# Side-chain swaps in a nanobody directed at BolA

The target was the DNA-binding transcriptional regulator BolA from Alphaproteobacteria, represented by this sequence: MNRKKRIESLLLKNFINWKFTVIDNSAQHSGHNNFDGTQETHFCIIIKKPFSSKDNRISIHRKIYKLLKDDFQNGLHALEIKIAN

The starting binder was a nanobody of 123 residues: EVQLVESGGGLVQAGGSLRLFCAASGFNVDNYAVSWLRQAPGKRREWVALIMSFSLTYYADSVKDRFTISRDNAKNTVSLQMNSLKPEDTAIYFCARLDLFRISRYVSDYHYWGQGTQVTVSS

This is the structural model for those sequences.
């Protein structure tokens, strides 16, 4: 399972009925690395908080980073999280 | 005002240990990803270690198992314990913070920096 699909699976399981988009930005950052940009190193997660959730923006951020612990140890180098309304 | 102030640098023999401290003000260290980065003489600045929420930590391969990053939320400080030091570890060490909701190993993504502290490892 590639990293994009792994992240999507983790979000589906842990943010039931939330809407999200996972974007692989690795090719856009190839100039940073001097590499081919196909190594699944840079991601952006856009996630929409439902009205029923009591989570604040920081707690959502912390939950996602905890879920991605293994990815950061195994090739994920950069992550941005955007919380949409 | 966001400020980061490093301390604890110095001269140490190869094989020795040193502990660096980063005192933060203007933000809570528990809410942001905070890293140590270093710049050796004549080299580009490079990422060394990162700590974030829930004390999740990540290390550059060159320092893994020798360096330990940690956080003291009560003192609002981040520390770097450096063991088994090598001459190659000689550098100015910087504490730096990312924007909220970001984690990165890339120097260009860091916008909040301390002035640095010198570590010199003699052979």
């Amino acid at each position: 399972m590639n990293r994009k699909k792994r992240i999507e699976s983790l979000l589906l399981k842990n943010f039931i009925n939330w809407k999200f988009t996972v974007i692989d930005n690795s090719a856009q950052h190839s100039g940073h690395n001097n590499f081919d940009g196909t190594q699944e190193t840079h991601f952006c997660i856009i996630i929409k908080k439902p009205f029923s959730s009591k989570d604040n923006r920081i707690s959502i951020h912390r939950k996602i980073y905890k879920l991605l612990k293994d990815d950061f140890q195994n090739g994920l180098h950069a992550l941005e999280i955007k919380i949409a309304n | 005002e966001v400020q980061l102030v490093e301390s604890g640098g110095g001269l140490v023999q190869a094989g020795g240990s040193l502990r660096l401290f980063c005192a933060a003000s203007g933000f809570n260290v528990d809410n942001y990803a905070v890293s140590w980065l270093r710049q050796a003489p004549g080299k580009r600045r490079e990422w060394v270690a990162l700590i974030m929420s829930f004390s999740l930590t990540y290390y550059a391969d060159s320092v893994k198992d020798r360096f330990t990053i940690s956080r003291d939320n009560a003192k609002n400080t981040v520390s770097l314990q450096m063991n088994s030091l090598k001459p190659e570890d000689t550098a100015i060490y910087f504490c730096a913070r990312l924007d909220l909701f970001r984690i990165s190993r890339y120097v260009s993504d860091y916008h909040y920096w301390g002035q640095g502290t010198q570590v010199t490892v003699s052979s």

The site on BolA combined a helical face, running from Ile58 to Gln73, with the strand from Ala78 to Ile81 and the nearby His42 and His77. The nanobody's first two binding loops, CDR1 and CDR2, met the helical face, while CDR3 reached both that face and the strand. Residues are numbered sequentially along each chain, without an antibody numbering scheme. All structures and binding changes described here were computed, and none was checked by experiment.

Each trial made one swap in the template, meaning the best design up to that point.

## 1. F54D

Replacing Phe54 of CDR2 with aspartate was predicted to improve binding, and the variant became the template. The ring had rested against target Arg62 and Lys66, whereas Asp54 found no lasting partner. An acid may suit this positively charged neighbourhood even without a salt bridge. Other contacts shifted too: binder Leu56 reached target Tyr65, and binder Arg105 traded a hydrogen bond to the target's Phe72 backbone for one to His77.

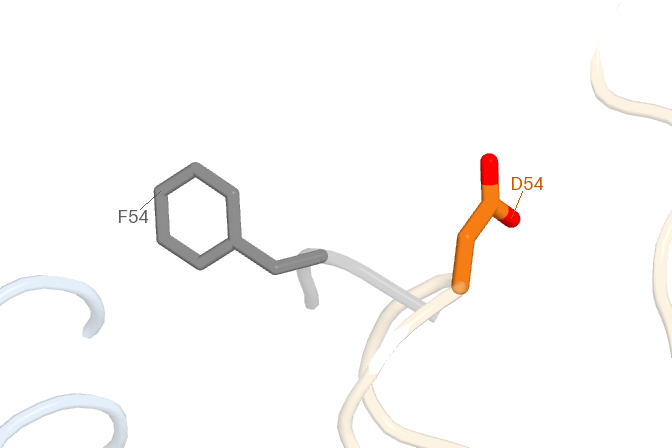
F54D, with the old binder laid onto the new pose, the old side chain gray and the new one orange; target residues, blue in close-ups, are too distant to appear. Here and below, any dashes link polar atoms that lie close in one sampled model; the discussion ignores those that don't recur across predictions.

## 2. M52I

The M52I swap in CDR2 brought a predicted gain and was carried forward. Methionine had touched target His61 and Tyr65, while isoleucine kept only Tyr65. The shorter, branched side chain may have covered that ring with less flexibility to lose on binding.

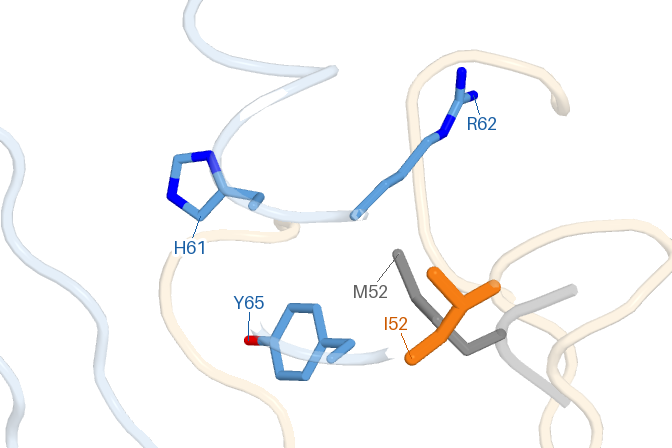
M52I beside target His61, Arg62 and Tyr65.

## 3. F101L

With F101L in CDR3, the nanobody was predicted to bind worse, so the template stood. Leucine preserved both the contact with target His61 and the main-chain hydrogen bond to target Ile81, and binder Tyr106 added a bond to target His42. These contacts did not explain the loss.

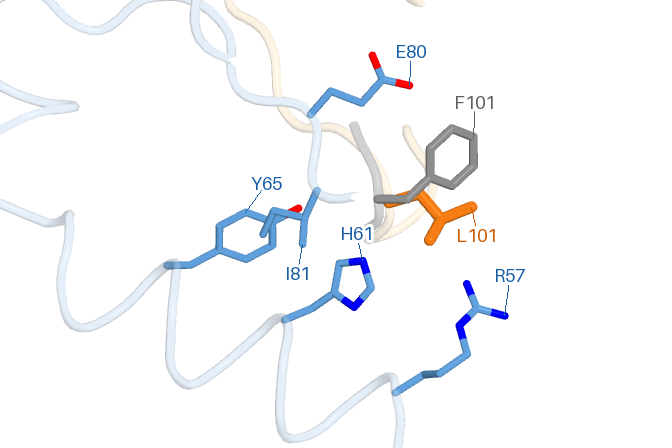
F101L among target Arg57, His61, Tyr65, Glu80 and Ile81.

## 4. F101G

Glycine at the same position was predicted to boost binding greatly, and it entered the template. Contact with target His61 disappeared along with the ring, but the main-chain bond to Ile81 survived. Binder Asn31 gained a hydrogen bond to target Arg62, and binder Arg71 no longer lay near that like charge.

Since leucine had fared worse than phenylalanine, smaller size alone was an unlikely explanation. Glycine's unusual backbone freedom may have let the loop meet the target strand with less strain.

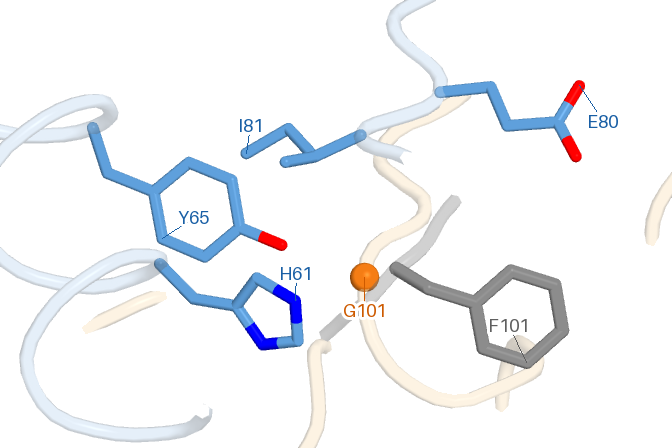
F101G with target His61, Tyr65, Glu80 and Ile81.

## 5. Y106I

A large predicted loss followed Y106I in CDR3, and the swap was dropped. Tyrosine had lain against target His42, His77 and Ala78 and formed a hydrogen bond with His77. Isoleucine only grazed these residues and Asn33, suggesting that a compact hydrocarbon lacked the reach and polarity this patch favored.

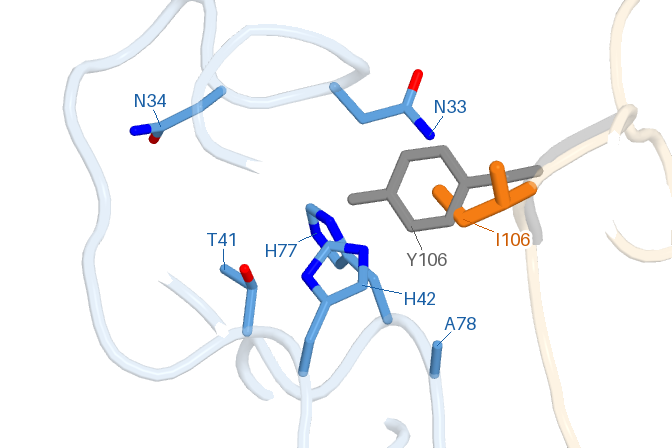
Y106I near target Asn33, His42, His77 and Ala78.

## 6. R102M

The CDR3 swap R102M made the nanobody far less likely to bind, by the model, and arginine stayed. Both side chains lay against target Glu80. Although no salt bridge was seen, removing a positive charge beside this acid plausibly cost an attraction that methionine could not supply.

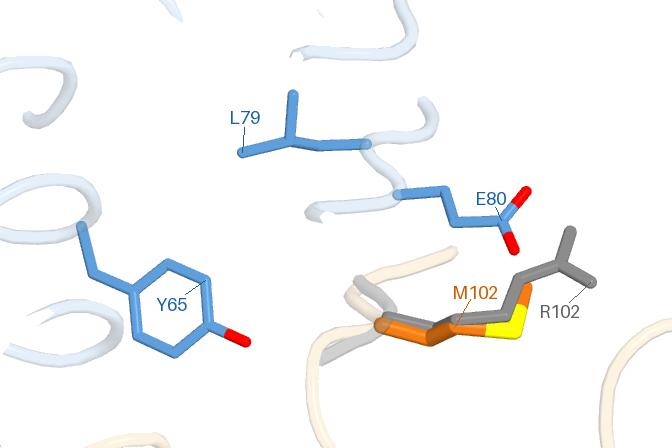
R102M alongside target Tyr65, Leu79 and Glu80.

## 7. L100F

Phenylalanine in place of Leu100 in CDR3 was predicted to impair binding and was not kept. Leucine had touched target His61, and the ring extended the contact to Arg57 and Ile58. The wider footprint brought no benefit, perhaps because a rigid ring fitted awkwardly against the helix.

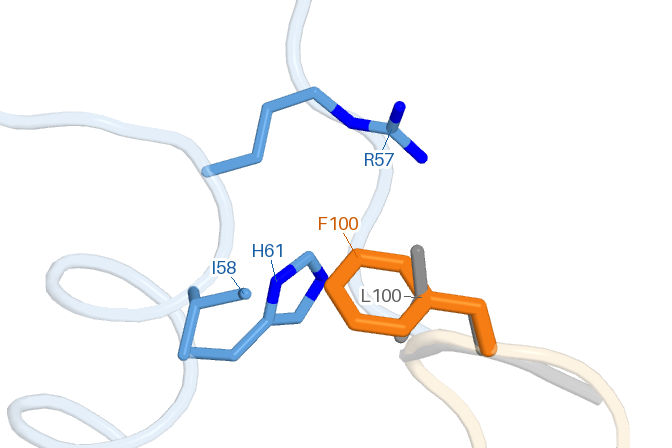
L100F facing target Arg57, Ile58 and His61.

## 8. R105N

R105N was predicted to diminish binding sharply, leaving the template unchanged. In the template, this CDR3 arginine had donated a hydrogen bond to the backbone of target Phe72. Asparagine lost that link, although it kept the packing and main-chain bond with target His77 and formed another hydrogen bond there. Arginine's reach, and possibly its charge, seemed worth more than the new bond.

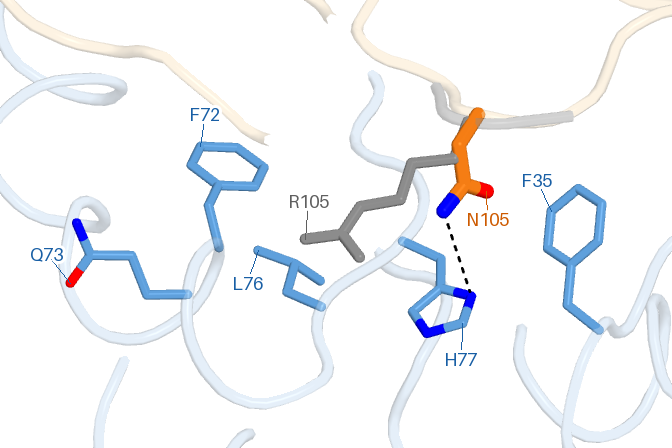
R105N with target Phe72, Gln73, Leu76 and His77.

## 9. L100Y

The L100Y variant was predicted to bind much worse and was set aside. Tyrosine met target His61 as leucine had. Elsewhere, binder Asn31 lost touch with target Ile58, while binder Ser104 reached target Ala78. Together with the phenylalanine result, this suggested poor tolerance of aromatic bulk, though the contacts did not account for the size of the loss.

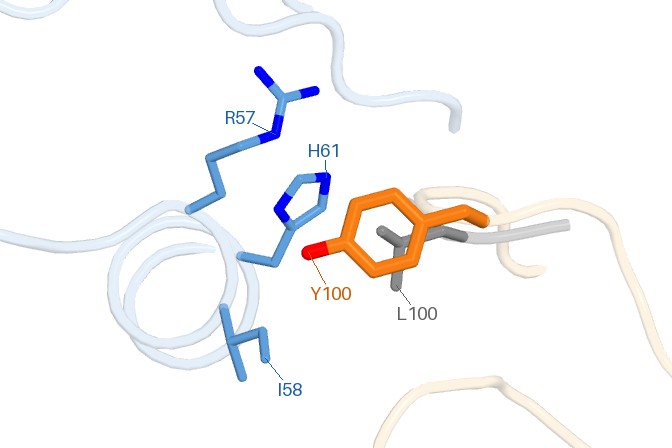
L100Y beside target Arg57, Ile58 and His61.

## 10. Y106E

Glutamate at binder position 106 gave a predicted loss, so tyrosine remained. The acid touched target His42 and formed a hydrogen bond with it, but gave up His77 and Ala78. Retaining a polar attachment may explain why it cost less than isoleucine.

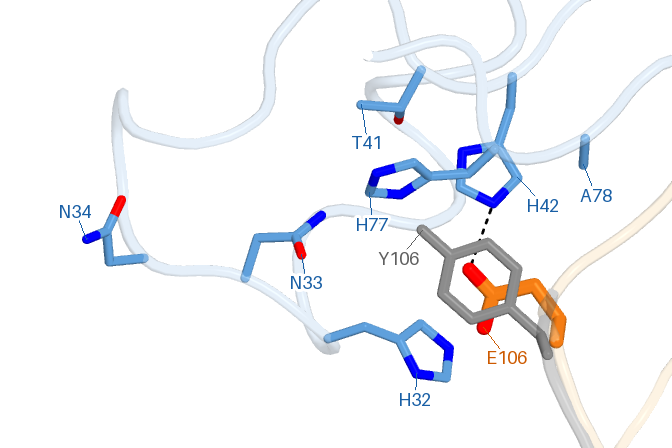
Y106E amid target His32, Asn33, His42, His77 and Ala78.

## 11. I103V

Trimming Ile103 of CDR3 to valine left predicted binding essentially unchanged, and the template kept isoleucine. Either residue nestled against target Tyr65 and Phe72 and made a main-chain hydrogen bond with Leu79. The extra carbon of isoleucine appeared dispensable.

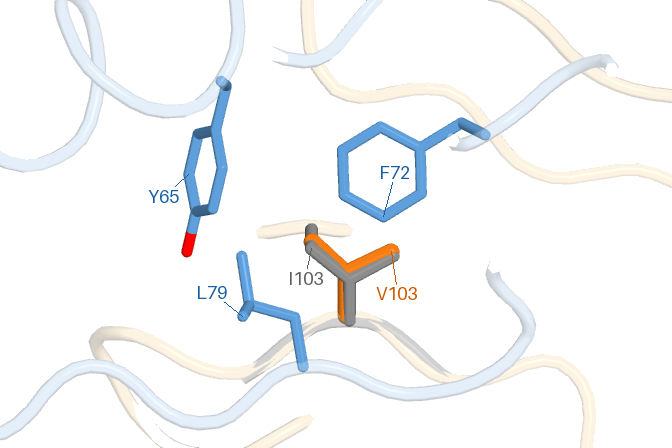
I103V against target Tyr65, Phe72 and Leu79.

## 12. I103T

I103T was predicted to impair binding and was not adopted. Threonine retained the contacts with target Tyr65, Phe72 and Leu79, and the backbone of binder Gly101 even gained a bond to Tyr65. Because threonine resembles valine in shape, the likely penalty was the placement of a hydroxyl against a largely nonpolar, aromatic surface.

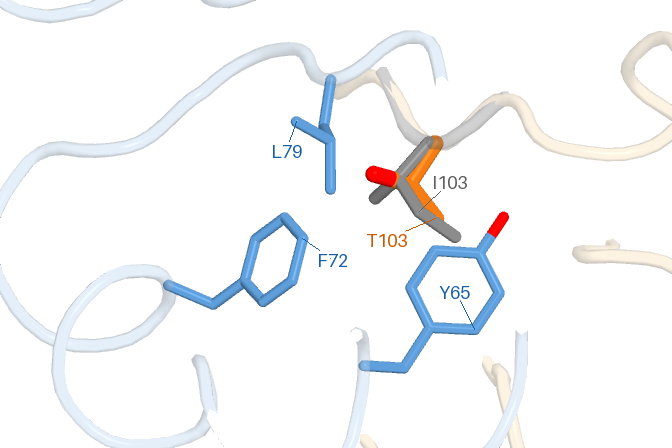
I103T with target Tyr65, Phe72 and Leu79.

## 13. I52R

By the model, the I52R variant was much less likely to bind, and Ile52 was retained. Isoleucine had leaned on target Tyr65, but the arginine variant could not be placed reliably, so its contacts were uncertain. A long cation may have been ill suited to a nonpolar contact near target Lys66 and Lys69.

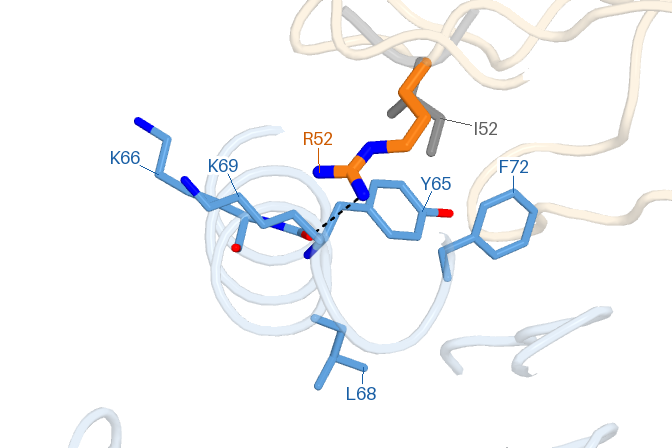
I52R drawn with target Tyr65, Lys66, Lys69 and Phe72.

## 14. S55W

The S55W swap in CDR2 produced a large predicted loss and was discarded. Serine had only brushed target Lys69, and tryptophan made no persistent contact. With little explanation at the interface, one possibility was that the bulky ring disturbed the loop's shape.

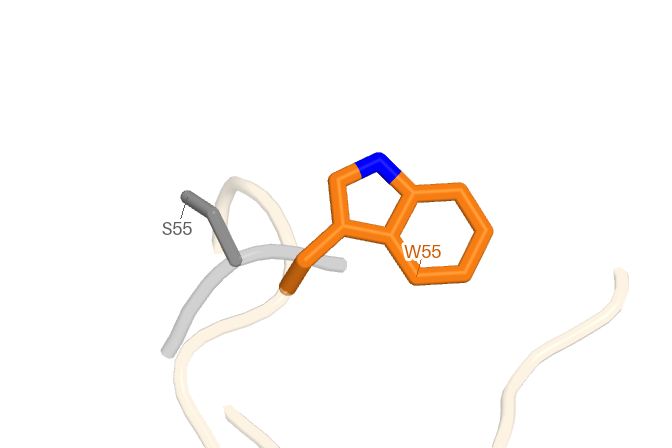
S55W, with no target residue near enough to be drawn.

## 15. I103Q

Glutamine at binder position 103 was predicted to diminish binding greatly, and the template held. Contact with target Tyr65 and Phe72 persisted, as did the main-chain bond to Leu79. As with threonine, the probable cost lay in drawing a polar group out of water without giving it a new hydrogen-bond partner.

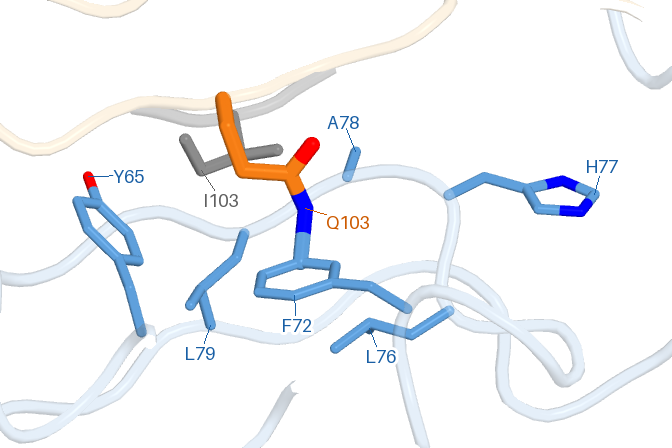
I103Q among target Tyr65, Phe72, Leu76 and Leu79.

## 16. Y106P

With Y106P, the nanobody was predicted to bind far worse, and the swap was rejected. Proline still touched target His77 but lost the hydrogen bond to it, along with the contacts to His42 and Ala78. Its constrained backbone may have added to the cost of losing tyrosine's ring and hydroxyl.

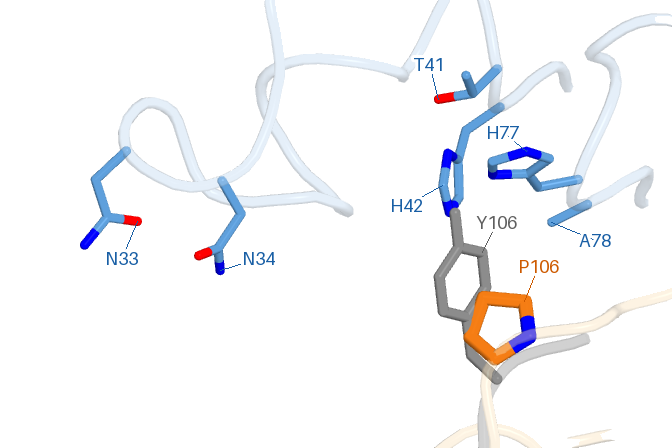
Y106P near target Asn33, His42, His77 and Ala78.

## The resulting design

The best design was the template from trial 4, carrying F54D, M52I and F101G: EVQLVESGGGLVQAGGSLRLFCAASGFNVDNYAVSWLRQAPGKRREWVALIISDSLTYYADSVKDRFTISRDNAKNTVSLQMNSLKPEDTAIYFCARLDLGRISRYVSDYHYWGQGTQVTVSS

It was predicted to bind far better than the starting nanobody, and its interface was modelled with confidence.

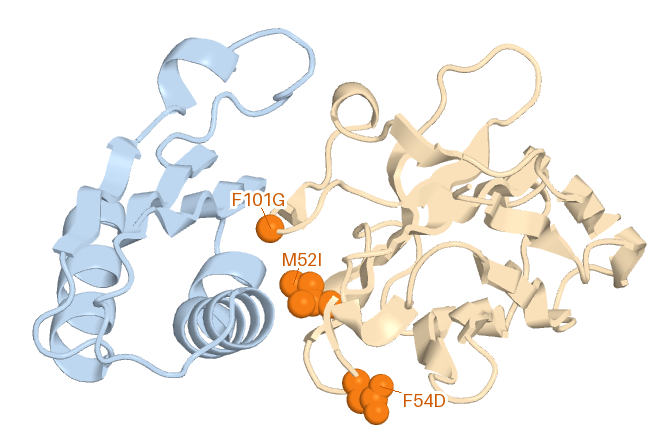
The whole final complex, with BolA pale blue, the nanobody pale orange and the side chains that differ from the start as orange spheres.

## What BolA wants from a binder

The predictions favored a CDR3 whose main chain paired with target His77, Leu79 and Ile81, through binder positions 105, 103 and 101 respectively. Along this stretch they preferred glycine at 101, arginine at 102 beside target Glu80, and isoleucine or valine at 103 against target Tyr65 and Phe72. Binder Arg105 supplied the reach to the Phe72 backbone, and binder Tyr106 spanned the target's histidine patch.

On the helical face, the favored design set binder Leu100 against target His61 and binder Ile52 against target Tyr65, with aspartate preferred to phenylalanine at 54. Binder Asp30 and Asn31 engaged target Arg62, and binder Leu56 and Tyr58 added packing, although these positions were never varied.

The predictions disfavored aromatic rings at binder position 100, leucine at 101, polar side chains at 103, arginine at 52, tryptophan at 55, and every replacement tried for Arg102, Arg105 or Tyr106. Overall, they favored side chains matched to the local shape, charge and polarity over those that simply touched more of the target.